# Worked Problems in Binder Design: 1,4-Dihydroxy-2-naphthoyl-CoA Hydrolase

The target is 1,4-dihydroxy-2-naphthoyl-CoA hydrolase from Cyanobacteriota, and the binder is a 68-residue miniprotein. Every structure and every effect on binding described here is computed by a model, not measured.

Target sequence: MSFTYNRTVRFQDTDAAGVVYFANVLGICHEAYEESLEASSINLKDFFTNPSVAFPIVHASVDFLRPMFVGDKLLISLIPQKIGVEKFEITYEVTVAEVVVAKAITRHVCIDASSRSKQELPDEIVQWLETNRRDAEGAERRRSREIM

Starting binder, the first baseline: MQIVIVEVDGFRYEFRFYTTEDGIQRVEIDDLDYDDDKADGSIIAAVKAVVERNGEKVYEIVSARPLQ

This is the structural model for those sequences.
Amino acid sequence: MSFTYNRTVRFQDTDAAGVVYFANVLGICHEAYEESLEASSINLKDFFTNPSVAFPIVHASVDFLRPMFVGDKLLISLIPQKIGVEKFEITYEVTVAEVVVAKAITRHVCIDASSRSKQELPDEIVQWLETNRRDAEGAERRRSREIM
Amino acid sequence: MQIVIVEVDGFRYEFRFYTTEDGIQRVEIDDLDYDDDKADGSIIAAVKAVVERNGEKVYEIVSARPLQ
């Protein structure tokens, strides 16, 4: 079972047409990423304000399958995957009442925060990746189309 | 395809909006200043900047098609 995050769509997430704006889909997915880090006992303040290491997102993709409206009960699942010694991707699936309404991918690169040069993923992050991979093991074998 | 370039704190991000052959609306976002040696910015900052802009909304480009 992959990590999941429950999130109700709020009025502030929607535009004048009453649907979730595309940029807010990535923001909601980022909330799920943060929750997953915390579930692995990673302190978010330490993580996002670390003076030595950072994980900027260098690529993202979002597919909009169905509109989302105020009050919708979102279930966001994520599967992180190491894609190199200094990189990982997160694949997100957003569902409402068991219907997939959006999919997203983010690609993260580990850097030295001072020099901004790429470096290997720290052990703490490798452990987070492994924990979430084990939990999603069955889902990975059945994934319909992984965005590479 | 619609292409928008957003600059945040000196770093450039490219948004590409299009509909796939299967009819799926997709946006792809890339850090244009990322290279093999360094990564200096983060796409989340660019996404926030797009949300906060008045007058030009990336949503208008996406909403020229049926809403999702």

## p.Asp30Ala, p.Asp35Leu, p.Asp40Met and p.Tyr59Trp

**Problem.** Explain what p.Asp30Ala (strand 3), p.Asp35Leu and p.Asp40Met (the loop after it) and p.Tyr59Trp (helix 1) do together to the binding of the binder.

**Solution.** They are predicted to impair binding severely, so the baseline stays as it is. In the baseline, the binder's Asp30 hydrogen-bonds to the target's His59; Ala30 has no polar group to do so, a likely part of the loss. Leu35 gains contact with the target's Ile57, but Met40 loses a backbone hydrogen bond to Arg116, and Trp59 trades Asp15 for Tyr21. The whole binder also shifts, so no single edit can be blamed.

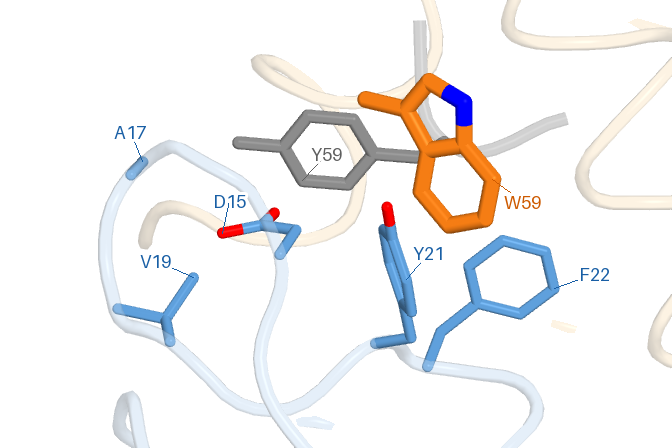
Close-up of p.Tyr59Trp, with the old side chain in gray, the new one in orange and the target's Asp15, Ala17, Val19, Tyr21 and Phe22 in blue. These views use one predicted model apiece and draw its polar contacts as dashes; the text goes by what most predictions agree on, which may be fewer bonds.

## p.Ser42Asp and p.Val50Phe

**Problem.** Does combining p.Ser42Asp, in the loop before helix 1, with p.Val50Phe, on that helix, cost us anything in binding to the target?

**Solution.** No, the design is predicted to gain binding, and both edits enter the baseline. Asp42 does what Ser42 did: it rests against the target's Pro56, and its side chain hydrogen-bonds to the backbone of Ile57. Position 50 meets Phe22 before and after, but Phe is larger than Val and aromatic, so it probably covers that ring better. The binder's Tyr34 also picks up a hydrogen bond to Lys118. The two edits are not tested apart.

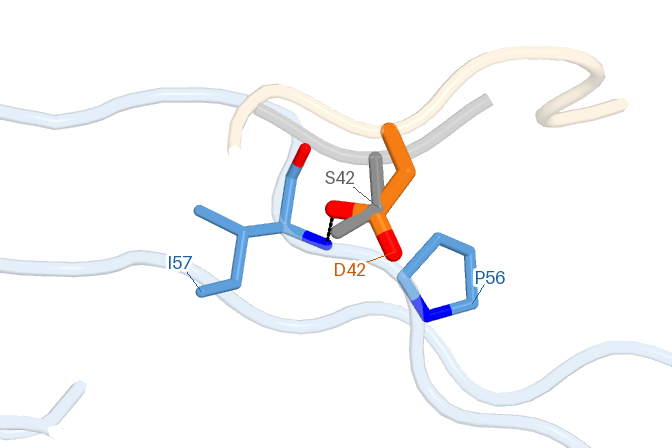
Close-up of p.Ser42Asp beside the target's Pro56 and Ile57.

## p.Glu28Tyr and p.Phe50Met

**Problem.** What's the effect of p.Glu28Tyr, on strand 3, and p.Phe50Met, on helix 1, on binding to the target?

**Solution.** Negative, and strongly so by prediction; the baseline keeps Glu28 and Phe50. Tyr28 actually gains a contact, lying against the target's Ser61, where Glu28 only grazes Ala60 and Ser61. Met50, however, just brushes Phe22, which Phe50 covers firmly. Losing an aromatic side chain there plausibly hurts, though the edits arrive together and Tyr28 may share the blame.

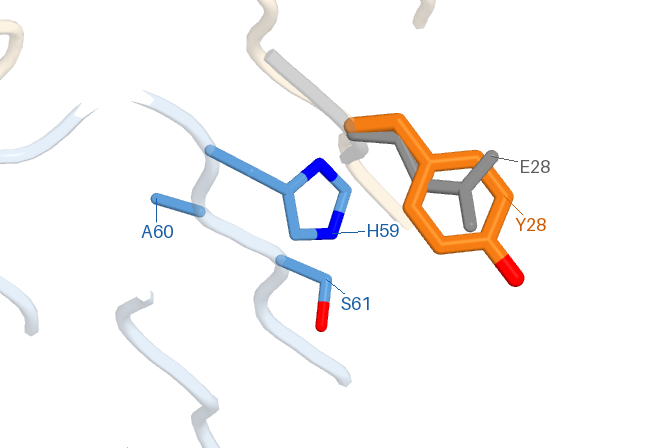
Close-up of p.Glu28Tyr beside the target's His59, Ala60 and Ser61.

## p.Arg26His and p.Gly41Tyr

**Problem.** Will p.Arg26His, on strand 3, together with p.Gly41Tyr, in the loop, let the binder engage the target more strongly?

**Solution.** No, less strongly, according to the prediction, and neither edit is kept. The baseline's Arg26 forms a salt bridge with the target's Asp63. His26 hydrogen-bonds to Asp63 and to the backbone of Val62 instead, but histidine is mostly uncharged at neutral pH, so it likely pairs less well with an acid. Tyr41 adds only fleeting contact with Pro56 and Ile57. Nearby, the binder's Tyr34, Asp35 and Asp36 all lose hydrogen bonds to Lys118.

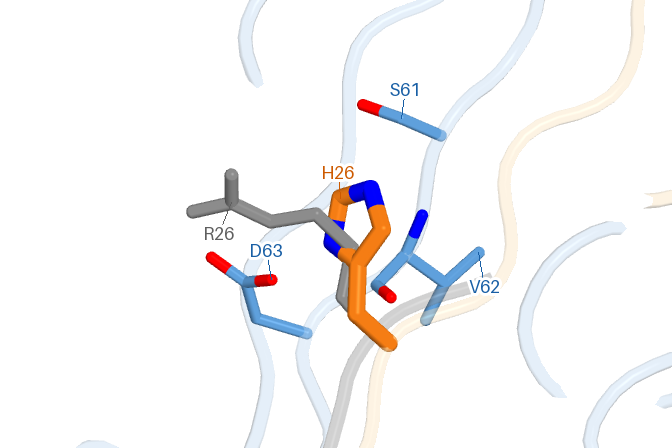
Close-up of p.Arg26His beside the target's Ser61, Val62 and Asp63.

## p.Asp35Pro and p.Ala39Glu

**Problem.** Explain what the loop edits p.Asp35Pro and p.Ala39Glu do to the binding of the binder.

**Solution.** They are predicted to impair it, and the baseline is unchanged. Pro35 loses the backbone hydrogen bond that Asp35 makes to the target's Lys118. Glu39 still reaches Arg116 through its backbone, but its side chain now lies against Ile111, a greasy neighbor that probably suits a charged group poorly. The disturbance spreads: Asp37 loses its backbone pairing with Lys118, and Asp42 lets go of both Pro56 and Ile57.

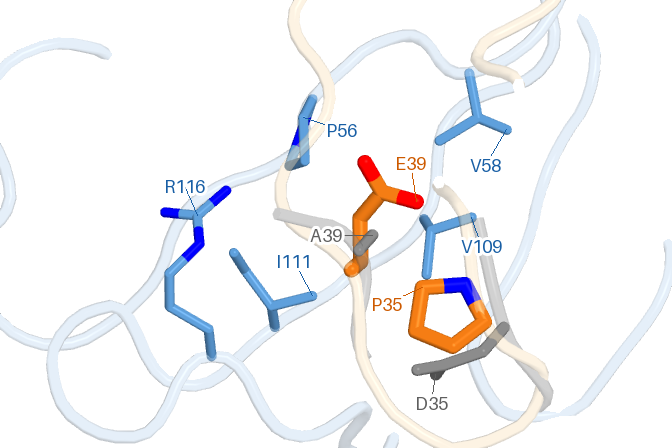
Close-up of p.Ala39Glu and p.Asp35Pro beside the target's Pro56, Val58, Val109, Ile111 and Arg116.

## p.Phe15Met, p.Phe17Leu, p.Asp30Asn and p.Phe50Trp

**Problem.** Does the set p.Phe15Met and p.Phe17Leu (strand 2), p.Asp30Asn (strand 3) and p.Phe50Trp (helix 1) cost us anything in binding to the target?

**Solution.** Yes, some binding is predicted to be lost, and the baseline stands. Three of these positions surround the target's Phe22. Met15 still touches it, but Leu17 and Trp50 do not, so the likeliest reason is a poorer nonpolar cover over that ring. Asn30 keeps the hydrogen bond to His59, and the binder's Asp36 even gains a salt bridge with Lys118, yet the total still falls. Which edit matters most is unresolved.

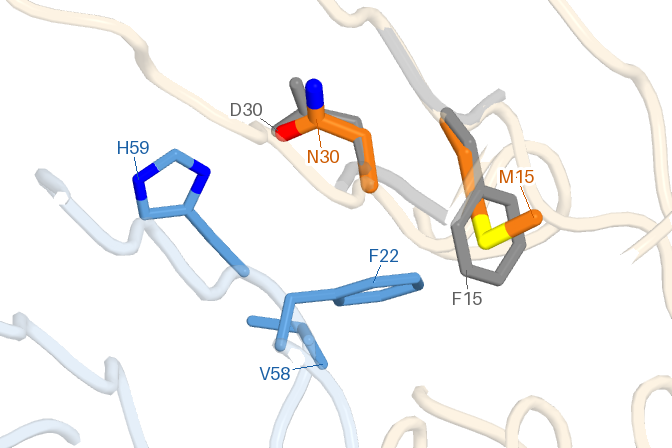
Close-up of p.Asp30Asn and p.Phe15Met beside the target's Phe22, Val58 and His59.

## p.Gln25Asn, p.Arg26Gln, p.Ile44Leu and p.Phe50Tyr

**Problem.** What's the effect of p.Gln25Asn and p.Arg26Gln (strand 3) with p.Ile44Leu and p.Phe50Tyr (helix 1) on binding to the target?

**Solution.** Negative, by a large predicted margin, so none of the four is adopted. Most contacts survive: Asn25 keeps its backbone pairing with the target's Phe64, Leu44 touches His30 as well as Ile57, and Tyr50 stays against Phe22. The clear loss is at position 26, where neutral Gln still lies beside Asp63 but cannot form Arg26's salt bridge. That may explain part of the drop; the contacts leave the rest open.

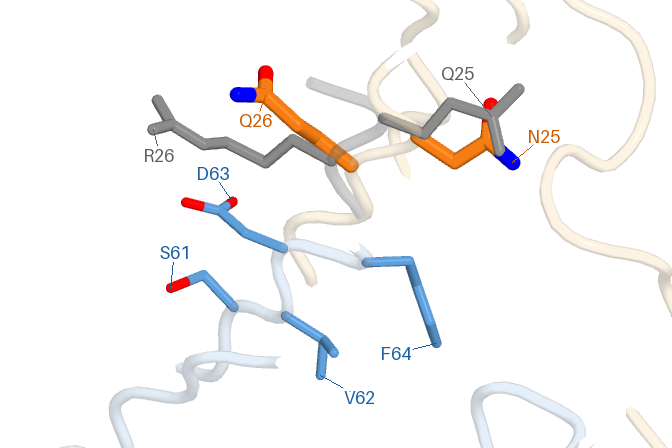
Close-up of p.Arg26Gln and p.Gln25Asn beside the target's Ser61, Val62, Asp63 and Phe64.

## p.Tyr34Asp and p.Asp40Val

**Problem.** Will the loop edits p.Tyr34Asp and p.Asp40Val let the binder engage the target more strongly?

**Solution.** No, about as strongly, by prediction, and the baseline keeps Tyr34 and Asp40. Tyr34 touches the target's Val58 and Val109 and hydrogen-bonds to Lys118. Asp34 gives up Val109 but forms a salt bridge with Lys118, so a charge pairing probably makes up for lost packing. Val40 stays against Arg116 and adds a backbone hydrogen bond to it, while Asp36 loses its own to Lys118.

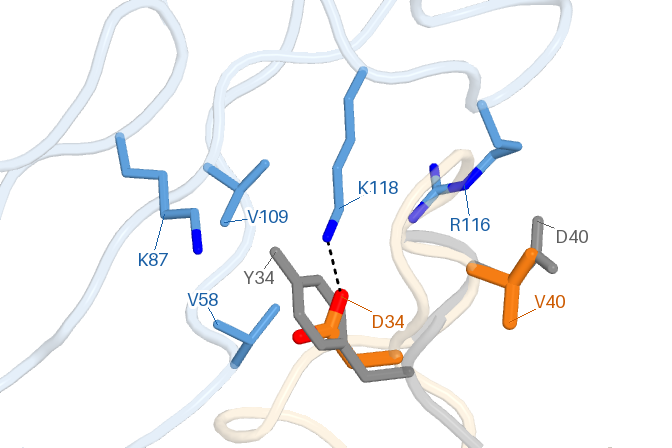
Close-up of p.Tyr34Asp and p.Asp40Val beside the target's Val58, Lys87, Val109, Arg116 and Lys118.

## p.Phe15Gly and p.Ile24Ala

**Problem.** Explain what p.Phe15Gly, on strand 2, and p.Ile24Ala, on strand 3, do to the binding of the binder.

**Solution.** Together they are predicted to impair binding badly, and the baseline is retained. Gly15 has no side chain to offer the target's Phe22, and neighboring Phe17 loses its contact with that ring too. This emptied patch is the likeliest cause. Ala24 still meets Asp63 and adds Leu65, so its contacts give no obvious reason for a loss, although its own effect is not isolated.

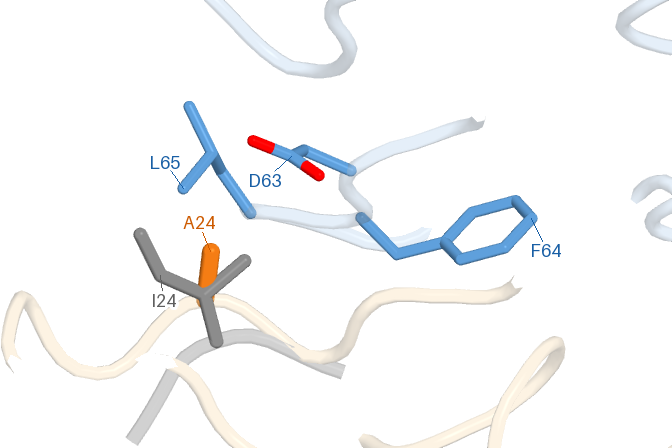
Close-up of p.Ile24Ala beside the target's Asp63, Phe64 and Leu65.

## p.Ala39Val and p.Asp40Tyr

**Problem.** Does the loop pair p.Ala39Val and p.Asp40Tyr cost us anything in binding to the target?

**Solution.** No, binding is predicted to improve, and both edits join the baseline. Ala39 holds the target's Arg116 through its backbone alone. Val39 keeps that hold and sets its side chain against Pro56, Val58, Val109 and Ile111. A larger nonpolar group suits this greasy cluster, which is the probable source of the gain. Tyr40 merely skims Arg116, where Asp40 sat more closely, so its share is unclear.

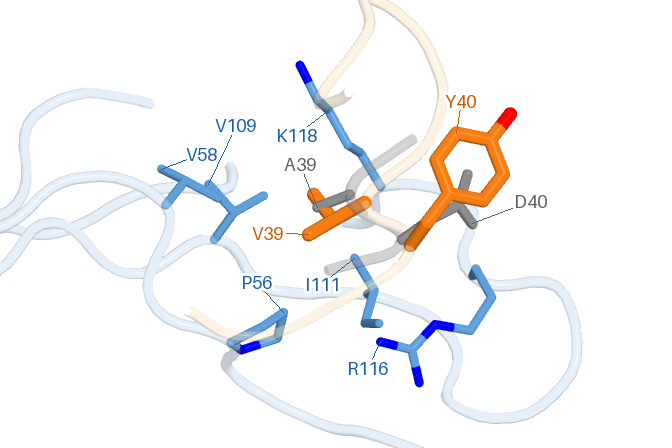
Close-up of p.Ala39Val and p.Asp40Tyr beside the target's Pro56, Val58, Val109, Ile111, Arg116 and Lys118.

## p.Asp30Glu and p.Tyr40Lys

**Problem.** What's the effect of p.Asp30Glu, on strand 3, and p.Tyr40Lys, in the loop, on binding to the target?

**Solution.** Negative, by prediction; the baseline keeps Asp30 and Tyr40. Glu30 retains the hydrogen bond to the target's His59 and rests against it as well. Its neighbors fare worse: Ile29 leaves Ala60, and Asp31 loses both its backbone pairing and its packing with Val58. Glu is longer than Asp, and the extra length may push the strand out of place. Lys40, like Tyr40, has only slight contact with Arg116.

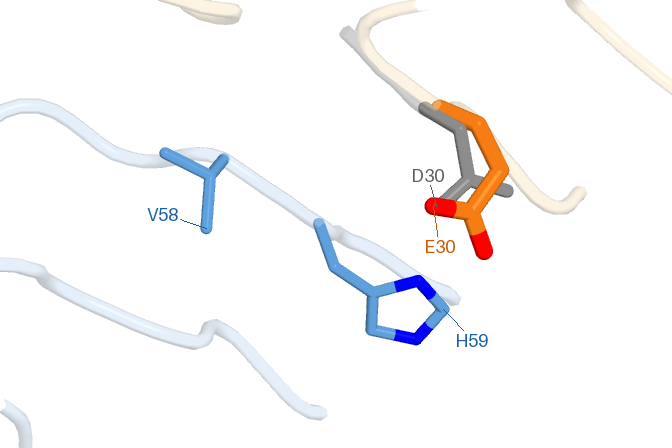
Close-up of p.Asp30Glu beside the target's Val58 and His59.

## p.Tyr34Asp, p.Val39Pro, p.Asp42Ser and p.Arg65Lys

**Problem.** Will p.Tyr34Asp, p.Val39Pro and p.Asp42Ser, in the loop, with p.Arg65Lys, in the tail, let the binder engage the target more strongly?

**Solution.** No, less strongly, the model predicts, and the baseline is unchanged. Pro39 touches only the target's Arg116, abandoning the nonpolar cluster that Val39 fills, a likely contributor. This time Asp34 finds no lasting partner, Ser42 keeps Pro56 but not the backbone of Ile57, and Lys65 loses Arg65's salt bridge with Asp15. With so many contacts gone at once, the loss cannot be divided among the edits.

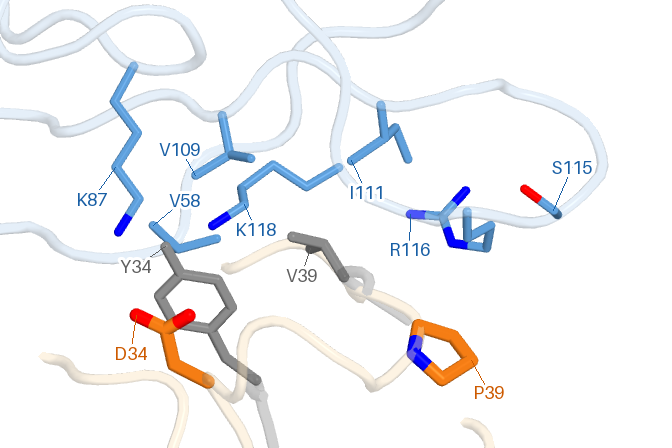
Close-up of p.Val39Pro and p.Tyr34Asp beside the target's Val58, Lys87, Val109, Ile111, Ser115, Arg116 and Lys118.

## p.Tyr34Glu, p.Asp36Ser, p.Ala45Asp and p.Glu60Asn

**Problem.** Explain what p.Tyr34Glu and p.Asp36Ser (loop) with p.Ala45Asp and p.Glu60Asn (helix 1) do to the binding of the binder.

**Solution.** They are predicted to enhance it, and all four enter the baseline. Glu34 gives up the target's Val109 but stays against Val58 and forms a salt bridge with Lys118; pairing opposite charges is the plausible benefit. Ser36 loses a backbone hydrogen bond to Lys118, while Val39 gains contact with that lysine. Positions 45 and 60 have no lasting target contact before or after, so any contribution from them is unexplained.

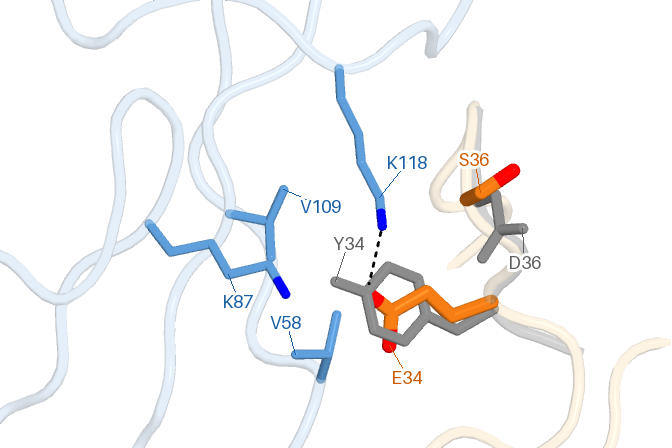
Close-up of p.Tyr34Glu and p.Asp36Ser beside the target's Val58, Lys87, Val109 and Lys118.

## p.Glu34Arg and p.Asp42Gln

**Problem.** Does changing two loop residues, p.Glu34Arg and p.Asp42Gln, cost us anything in binding to the target?

**Solution.** Yes, binding is predicted to be lost, and the baseline keeps both acids. Arg34 still lies along the target's Val58, but the salt bridge with Lys118 is gone and the new positive charge sits near Arg107, where like charges probably repel. Gln42 stays on Pro56 but drops the hydrogen bond to the backbone of Ile57. Either change could contribute.

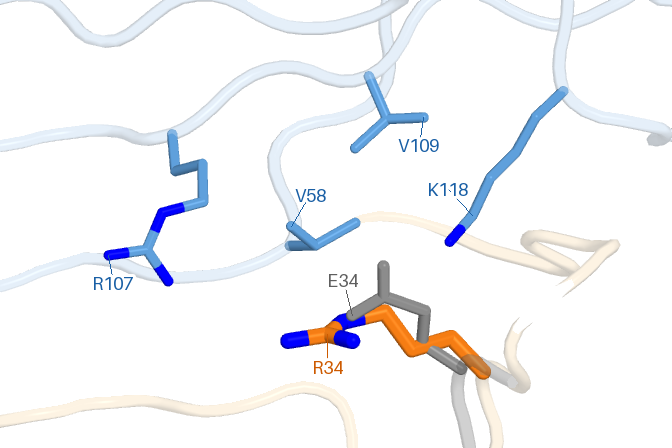
Close-up of p.Glu34Arg beside the target's Val58, Arg107, Val109 and Lys118.

## p.Glu28Arg and p.Ser36Ala

**Problem.** What's the effect of p.Glu28Arg, on strand 3, and p.Ser36Ala, in the loop, on binding to the target?

**Solution.** Neutral, by prediction, and the baseline keeps Glu28 and Ser36. Position 28 only skirts the target's His59, Ala60 and Ser61 with either side chain, and position 36 has equally light contact with Lys118. Even reversing the charge at 28 changes little, presumably because neither residue bears much of the interface.

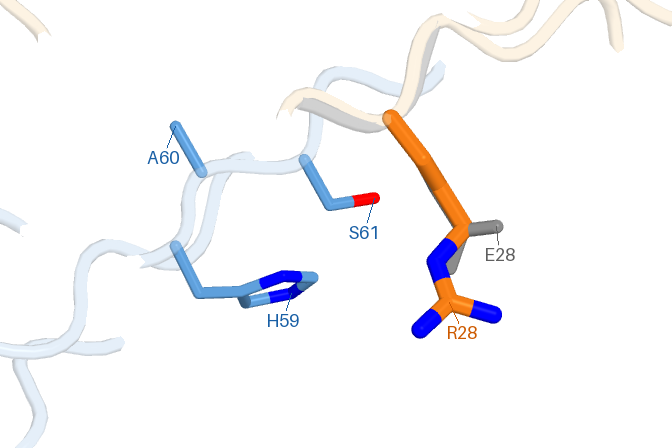
Close-up of p.Glu28Arg beside the target's His59, Ala60 and Ser61.

## p.Gln25Met and p.Leu67Trp

**Problem.** Will p.Gln25Met, on strand 3, and p.Leu67Trp, near the chain's end, let the binder engage the target more strongly?

**Solution.** No, about as strongly, by prediction, so neither edit is carried forward. Met25 keeps the backbone pairing with the target's Phe64 and adds side-chain contact. Trp67 reaches Phe64, Arg66 and Pro67, where Leu67 touches nothing steadily. The contacts don't explain why these additions bring no predicted gain.

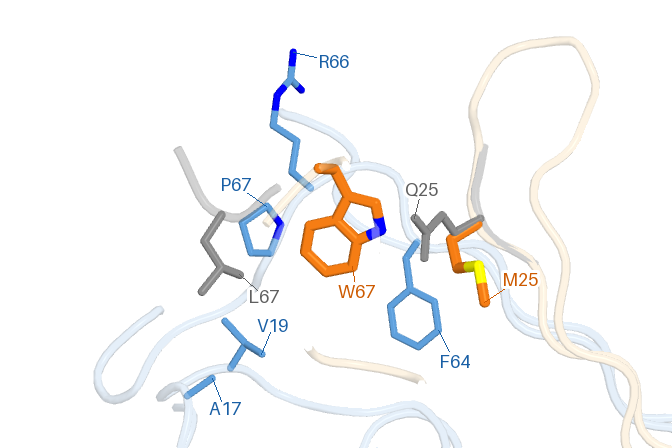
Close-up of p.Gln25Met and p.Leu67Trp beside the target's Ala17, Val19, Phe64, Arg66 and Pro67.

## The final design

The best design is the baseline as it now stands, carrying p.Tyr34Glu, p.Asp36Ser, p.Ala39Val, p.Asp40Tyr, p.Ser42Asp, p.Ala45Asp, p.Val50Phe and p.Glu60Asn. It is predicted to bind far better than the starting binder.

Final binder: MQIVIVEVDGFRYEFRFYTTEDGIQRVEIDDLDEDSDKVYGDIIDAVKAFVERNGEKVYNIVSARPLQ

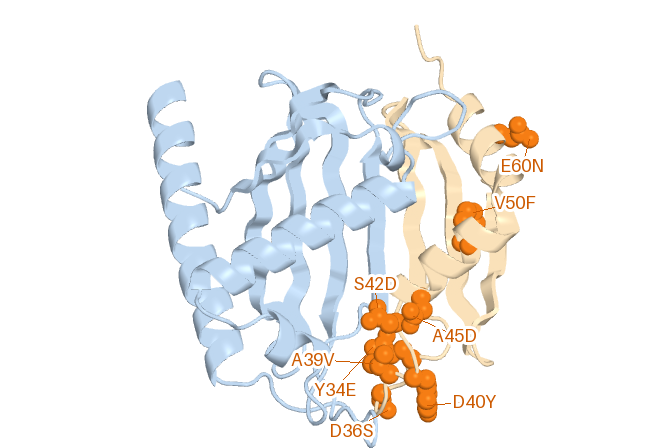
The whole final complex, with the target in pale blue, the binder in pale orange and the side chains that differ from the start as orange spheres.

## What this target wants from a binder

The predictions favor aromatic cover over the target's Phe22, from Phe15, Phe17 and Phe50 of the binder. Every design that replaces Phe50 with Met, Trp or Tyr fares worse, though always alongside other edits.

On strand 3, backbone pairing with the target's Val58, Ala60, Val62 and Phe64 forms the frame. Arg26 suits Asp63, and both neutral or weakly charged substitutes appear in weaker designs. Asp30 suits His59; Asn and Glu keep that hydrogen bond, yet also sit in weaker designs.

In the loop, position 34 favors an acid facing Lys118, and a positive charge there is best avoided. Position 39 favors a compact nonpolar side chain such as Val, rather than Glu or Pro. Position 42 needs a short polar side chain that reaches the backbone of Ile57: Asp does so most dependably, Ser less so, and Gln does not. Positions 28 and 36 look more forgiving, although Tyr28 appears in a much weaker design.